# Nanobody changes at the strand face of a surface-adhesin protein E-like domain

An arginine lies on one of the target's β-strands, two positions from a glutamate, on a face that mixes charged and aliphatic side chains and is edged by loops. The target is a surface-adhesin protein E-like domain-containing protein from Betaproteobacteria, and the binder is a nanobody. Nothing here has been assayed: all structures and effects on binding are model predictions.

Target: MLGIAVCLLAAPGWANGPWEVVLETPAEVVAVDRSSLRRDTHRVSFRERRSLRGGQLDAYSQRPLREVLVKRVIDCRTRRIATLSNAVFSNDDALVEHRAVHLSDAVWKSVRQDDPVFRQVCGGS

Starting nanobody: QVKLEESGGGSVQTGGSLRLTCAASGRTSGVKAFGWFRQAPGKEREFVSGINRRGGTTGYADSVKGRFTISRDNAKNTVDLQMNSLKPEDTAIYYCAASVWDSYVFIEILFDYWGQGTQVTVSS

Here is the predicted structure of the unmutated complex.
């Protein structure tokens, strides 16, 4: 087992790149791109990835979905979060959804203090 | 701001039917999709059904296909979920949600507004 170079070459370094896993459930793996954190006073923008563990389909094309990438911003002082863009990919790497909004049009909502994404983005600072 | 209010929840026996209604109010012109989600005690919230304004496309979780029907009434600004052939496994709090994303994908993170939920209980 120690001589299996596949373990050393194929998986651990890529799995631990800039993406930090903050939540893992039967339905999804939620990760934050540590290299994308941009701080401006109380607001932090960042990229979040949700890797879907199957069963979800694009309702239009019936393509199975693999992952959702979102760009989000958290106001760490007020504990509010908004999504600025999303990209949704199918299992065959097709981009089935891609939308963005200007910050002035973004919808802000409350985020709980114990939220794993909030803690990763705001709690360690 | 968009406010969502669910109604129509309650208790029924296995095999029964219920109709949930979600009434949307406020600045609803930006809403592009509606969804129903549910959460049973001790479980994660899960997708039930969604309806997109573009093309009227609907989606259903496998567990409810053929039993549940989502529909909307643009004049009343409501979205309904007709639930037939109910099972004990359908017992949950049902949440209405609304999205400003013009999306055929009904993934929870893409829903911006949420109702307070209505209880559905299905007894054996």

Numbering is sequential along each chain, with no antibody scheme. The nanobody binds mainly through CDR3 in the model. Each mutant is made from and compared with the working design, the best so far.

## 1. V100→I + I109→V

In CDR3, V100 rests on target V107, and I109 lies against target R50, V70 and R72. Predicted binding is improved, and both changes enter the working design. I100 keeps its partner, V109 no longer reaches R72, and binder I107 gains target Q56. A shorter residue may seat the loop better, but neither change is isolated.

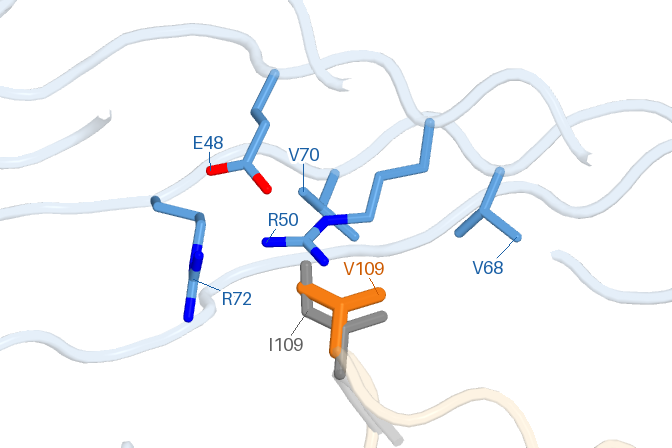
I109→V near target R50, V70 and R72, with the old side chain gray, the new one orange and target residues blue. Here and below, any dashes link polar atoms that lie close in one sampled model; a bond that most other predictions lack is treated as absent in the text.

## 2. T58→G + F111→N

CDR2 T58 grazes target A59, and the backbone of CDR3 F111 hydrogen-bonds to target K109. The pair is predicted to be strongly deleterious. N111 keeps that bond, but binder T57 and Y104 lose their contact and backbone bond, respectively, with A59. Either a flexible glycine or the missing ring could unsettle the loops.

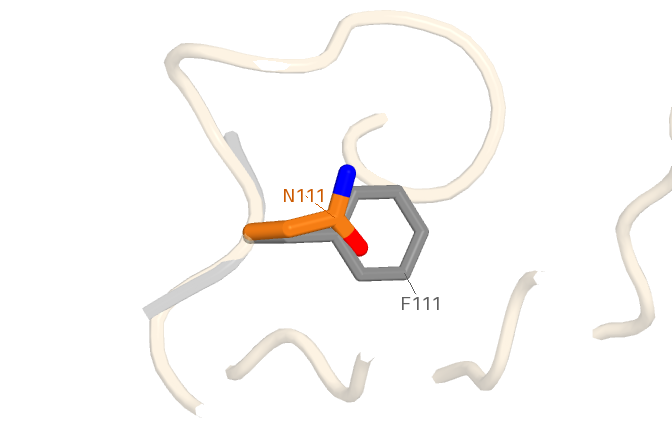
F111→N, with no target residue close enough to draw.

## 3. A33→S + Y104→H

CDR1 A33 has no steady target contact. CDR3 Y104 sits against target Y60 and shares a backbone hydrogen bond with target A59. Predicted binding is essentially unchanged, and neither change is kept. H104 preserves both interactions and adds hydrogen bonds to target D58 and E97, perhaps offset by lost packing at binder W101, I107 and V109.

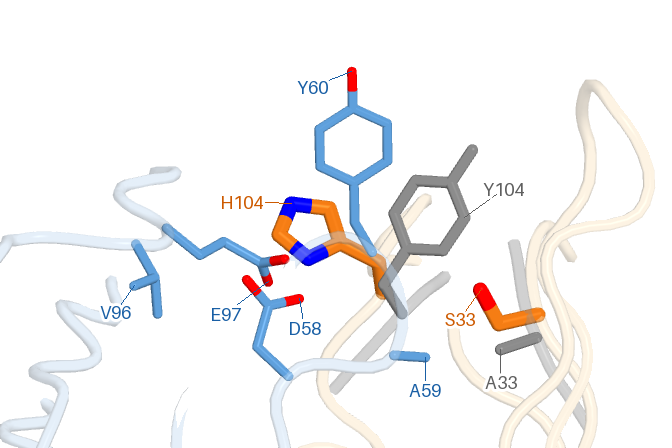
Y104→H and A33→S, with target D58, A59, Y60 and E97.

## 4. I107→V

Binder I107, in CDR3, contacts target L52, Q56, L65 and V68. Shortening it is predicted to be beneficial, and valine is carried forward. It retains L52 and V68, while binder W101 gains a backbone hydrogen bond to target R99. The smaller side chain may let CDR3 settle against the strands.

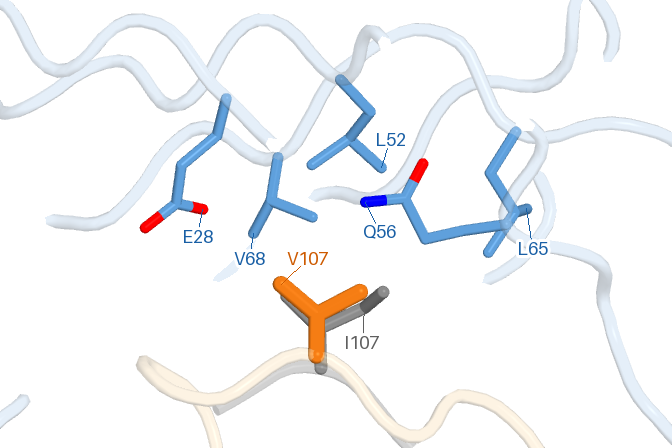
I107→V among target L52, Q56, L65 and V68.

## 5. Y104→H

Y104 now rests on target A59 and Y60, with its backbone bonded to A59. Histidine alone reduces predicted binding. It again hydrogen-bonds to target D58, but packing on A59 goes, as does binder V109's contact with target V68. On this background, the polar bond apparently does not replace the larger ring.

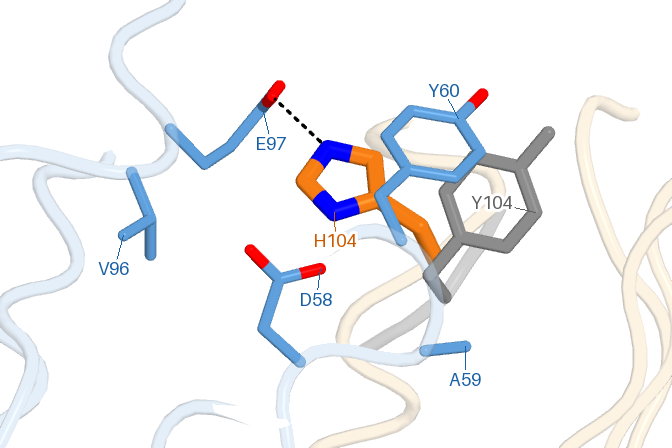
Y104→H beside target D58, A59 and Y60.

## 6. T57→V + Y104→H

CDR2 T57 touches target A59, which Y104 also contacts along with Y60. This mutant is predicted to be deleterious. V57 extends to Y60 and H104 bonds to target D58, but binder W101 loses its backbone bond to target R99. Histidine is the likelier cause, given mutant 5.

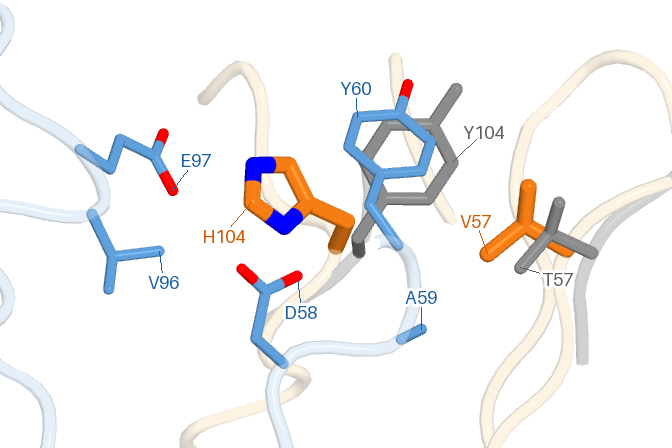
Y104→H and T57→V, with target D58, A59 and Y60.

## 7. K32→I

CDR1 K32 lies close to target R99, another positive charge. With isoleucine there, predicted binding is reduced. I32 only brushes R99, and removing a repulsion would ordinarily help, so the contacts do not explain the result.

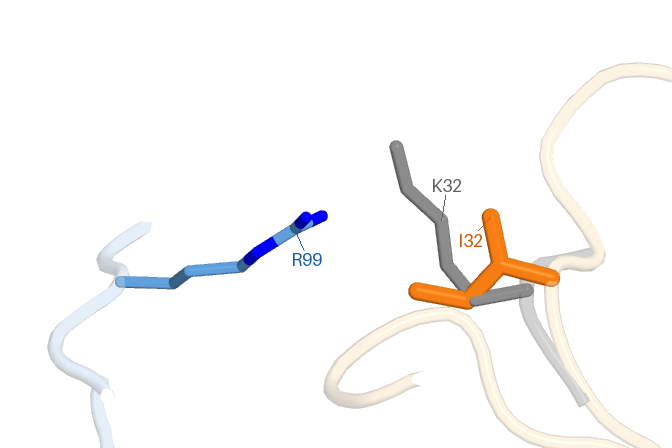
K32→I near target R99.

## 8. V31→I + Y104→H

CDR1 V31 makes no lasting target contact, while Y104 lies on target A59 and Y60. The combination is predicted to be deleterious. I31 also stays clear of the target, H104 bonds to target D58, and binder W101's backbone bond to target R99 disappears. Histidine could again account for the loss.

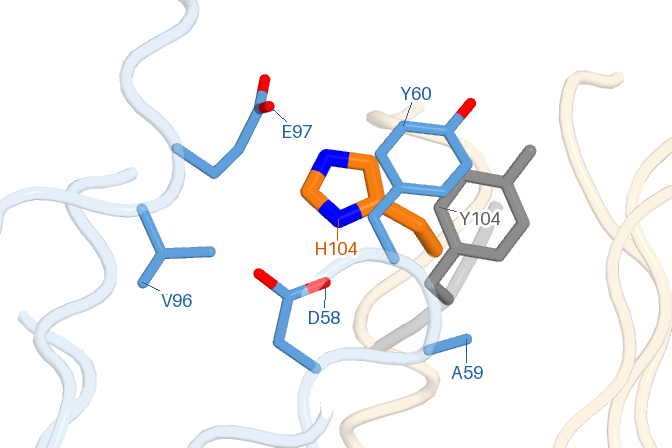
Y104→H next to target D58, A59 and Y60.

## 9. T57→V

T57 leans on target A59 from CDR2. By itself, the change is predicted to be neutral and is not kept. Valine has a similar shape and adds contact with target Y60, which suggests that neither the hydroxyl nor this extra packing matters much.

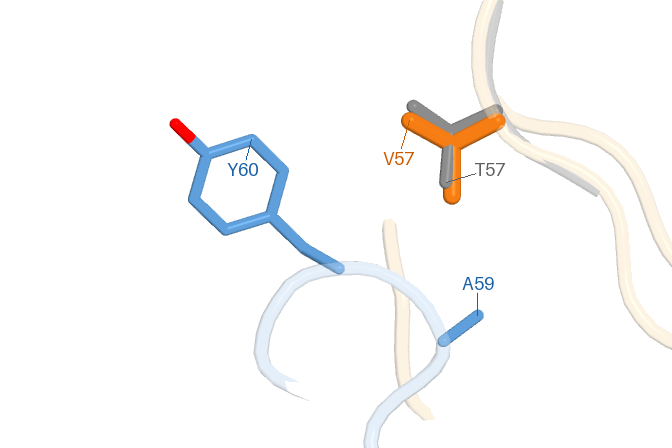
T57→V against target A59 and Y60.

## 10. D102→R

CDR3 D102 places a negative charge near target E97. Reversing it improves predicted binding, and arginine joins the working design. R102 hydrogen-bonds to target N86 and the E97 backbone, and lies along target V88 and R99. Replacing an acid with a long hydrogen-bond donor probably outweighs the new like charge beside R99.

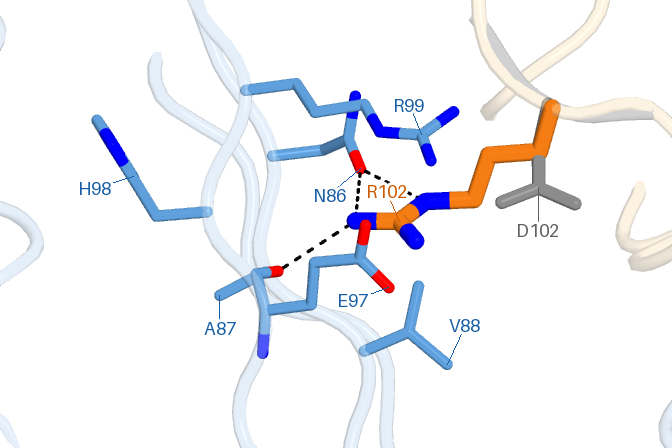
D102→R with target N86, V88, E97 and R99.

## 11. V105→I

CDR3 V105 nestles against target L65 and V88. Predicted binding is about unchanged, so valine stays. Isoleucine touches the same residues, and this hydrophobic patch seems to accept an extra carbon without rewarding it.

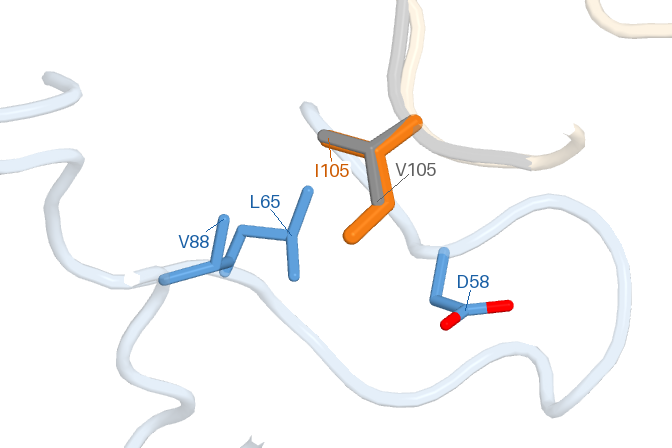
V105→I beside target L65 and V88.

## 12. Y104→F + F111→E

Y104 contacts target Y60 and bonds to the A59 backbone, while F111's backbone bonds to target K109. Predicted binding is sharply reduced. The model cannot place this mutant with confidence, so no contacts can be read, and the cost cannot be divided between the lost hydroxyl and the new acid.

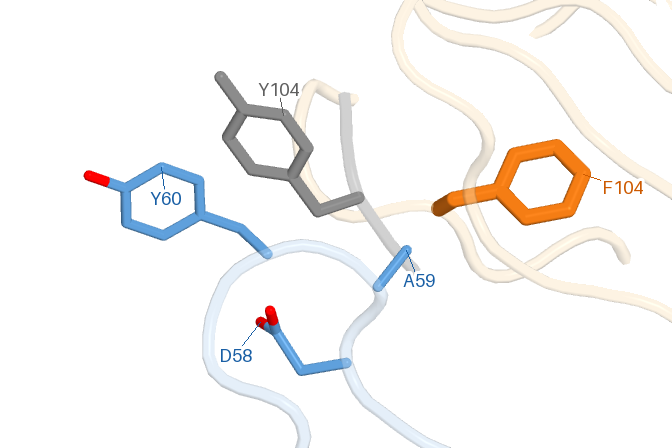
Y104→F laid onto the earlier design's pose, with target D58, A59 and Y60.

## 13. Y104→F + F111→W

The same positions change, Y104 at target A59 and Y60, and F111 at target K109. This pair is predicted to be deleterious. W111 keeps its backbone bond, while F104 rests on A59 but loses the bond to it and the Y60 contact. The drop is smaller than in mutant 12, suggesting that position 111 tolerates a ring better than an acid.

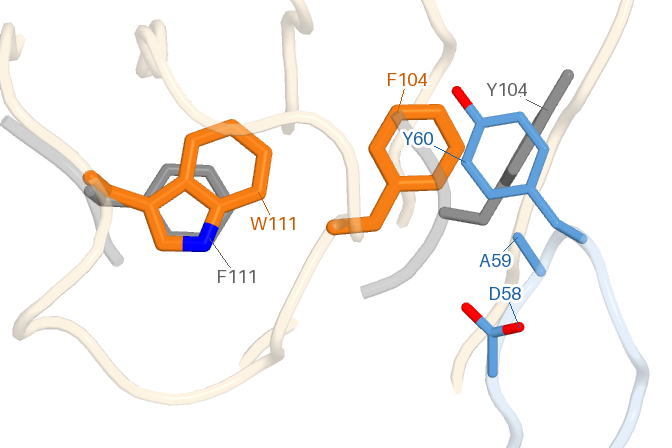
Y104→F and F111→W, with target D58, A59 and Y60.

## 14. R102→K

R102 bonds to target N86 and the E97 backbone, and lies against target V88 and R99. Lysine is predicted to be neutral, and arginine remains. K102 keeps both hydrogen bonds and trades the V88 and R99 packing for a salt bridge with E97. Either long, basic side chain appears to serve.

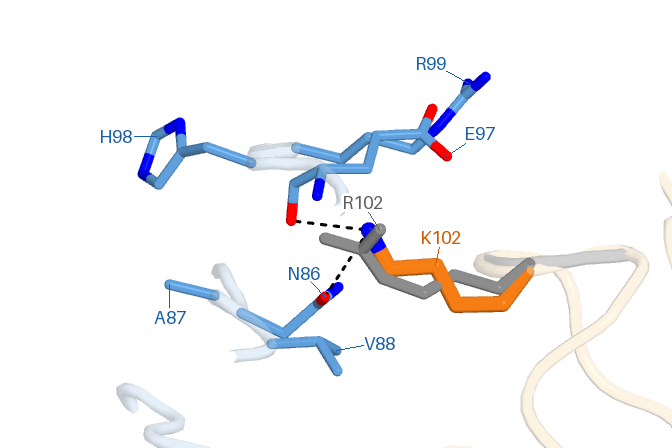
R102→K with target N86, V88, E97 and R99.

## 15. W101→H

CDR3 W101 covers target T83, L84, N86, R99, A100 and V101, with a backbone bond to R99. Histidine leaves predicted binding roughly unchanged and is not adopted. It retains only T83 and V101, while binder I100 regains target V107. The contacts do not explain why the smaller footprint costs so little.

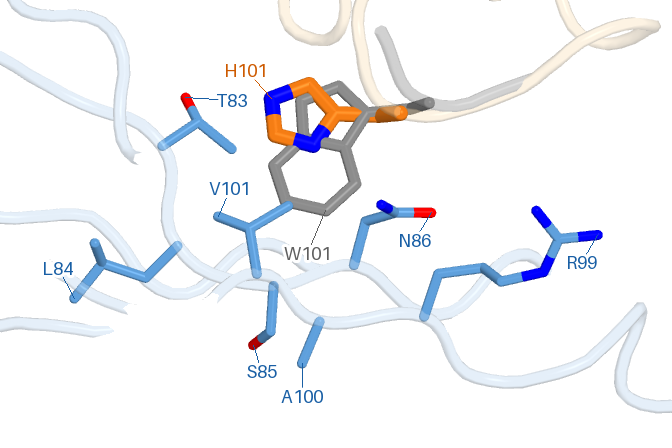
W101→H near target T83, N86, R99 and V101.

## 16. F106→G + V109→F

In CDR3, F106 rests on target A59, and V109 on target R50 and V70. Predicted binding is greatly reduced. G106 only skims target Q56 and L57. F109 spreads to target V68 and R72, while framework E44 loses target L23 and T25. Added flexibility at 106 or bulk at 109 may shift the binder.

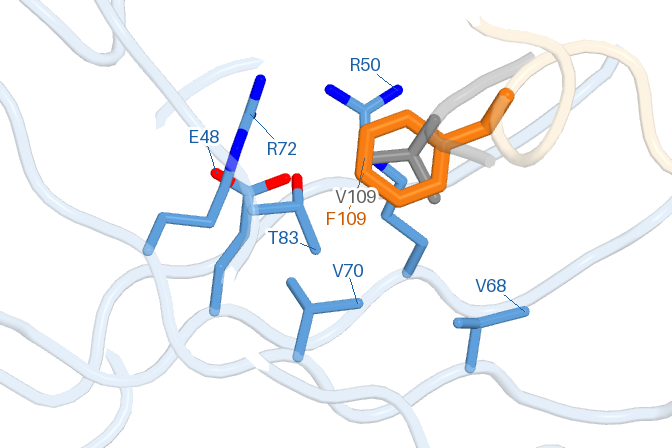
V109→F among target R50, V68, V70 and R72.

## 17. Y104→I + F106→V

Both rings meet the same target loop, Y104 at A59 and Y60, and F106 at A59. Replacing them is predicted to be strongly deleterious. I104 touches A59 and Y60 without the backbone bond, and V106 leaves A59. Binder W101 and R102 also lose their bonds to target R99 and N86, respectively. Branched side chains may distort this stretch of CDR3, though neither is tested alone.

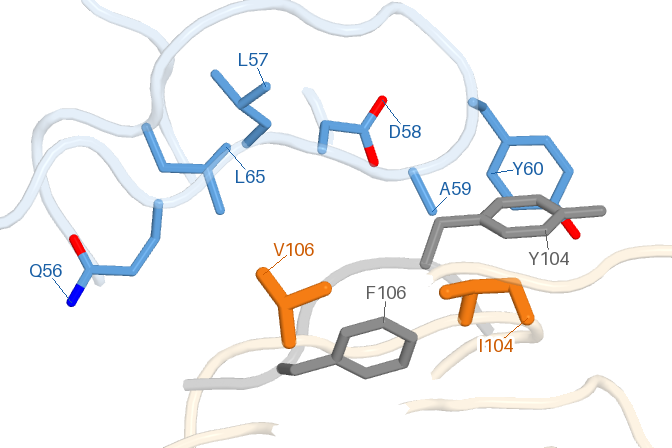
Y104→I and F106→V beside target Q56, L57, A59 and Y60.

## The final design

The best design is mutant 10, carrying V100→I + D102→R + I107→V + I109→V. Its predicted binding is greatly improved over the start, and its interface is modelled with confidence.

Final nanobody: QVKLEESGGGSVQTGGSLRLTCAASGRTSGVKAFGWFRQAPGKEREFVSGINRRGGTTGYADSVKGRFTISRDNAKNTVDLQMNSLKPEDTAIYYCAASIWRSYVFVEVLFDYWGQGTQVTVSS

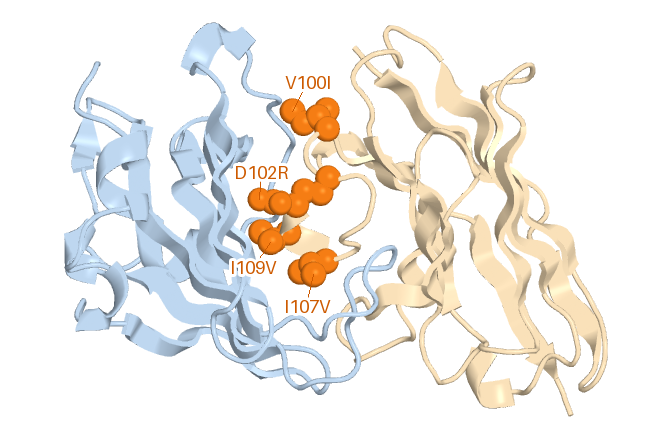
The final complex, target pale blue and binder pale orange, with side chains that differ from the start as orange spheres.

## What this target wants

The predictions favor a CDR3 that combines compact aliphatic residues, aromatic rings and a well-placed positive charge. Binder 102 suits arginine or lysine, reaching target N86 and E97, better than aspartate. Binder 107 prefers valine to isoleucine against target L52 and V68, while 105 accepts either against target L65 and V88. Valine at 109, on target R50 and V70, is supported only together with I100. Binder W101 spans the strands around target T83 and V101, although histidine does about as well.

At the target's A59–Y60 loop, the predictions favor keeping binder Y104, with its backbone bond, and F106. They also favor retaining binder K32 and F111. Changes to avoid are histidine at 104 on the later backgrounds and, on evidence from paired changes only, small residues at 106, phenylalanine at 109 and polar residues at 111. Extra contacts alone are a poor guide to predicted binding here.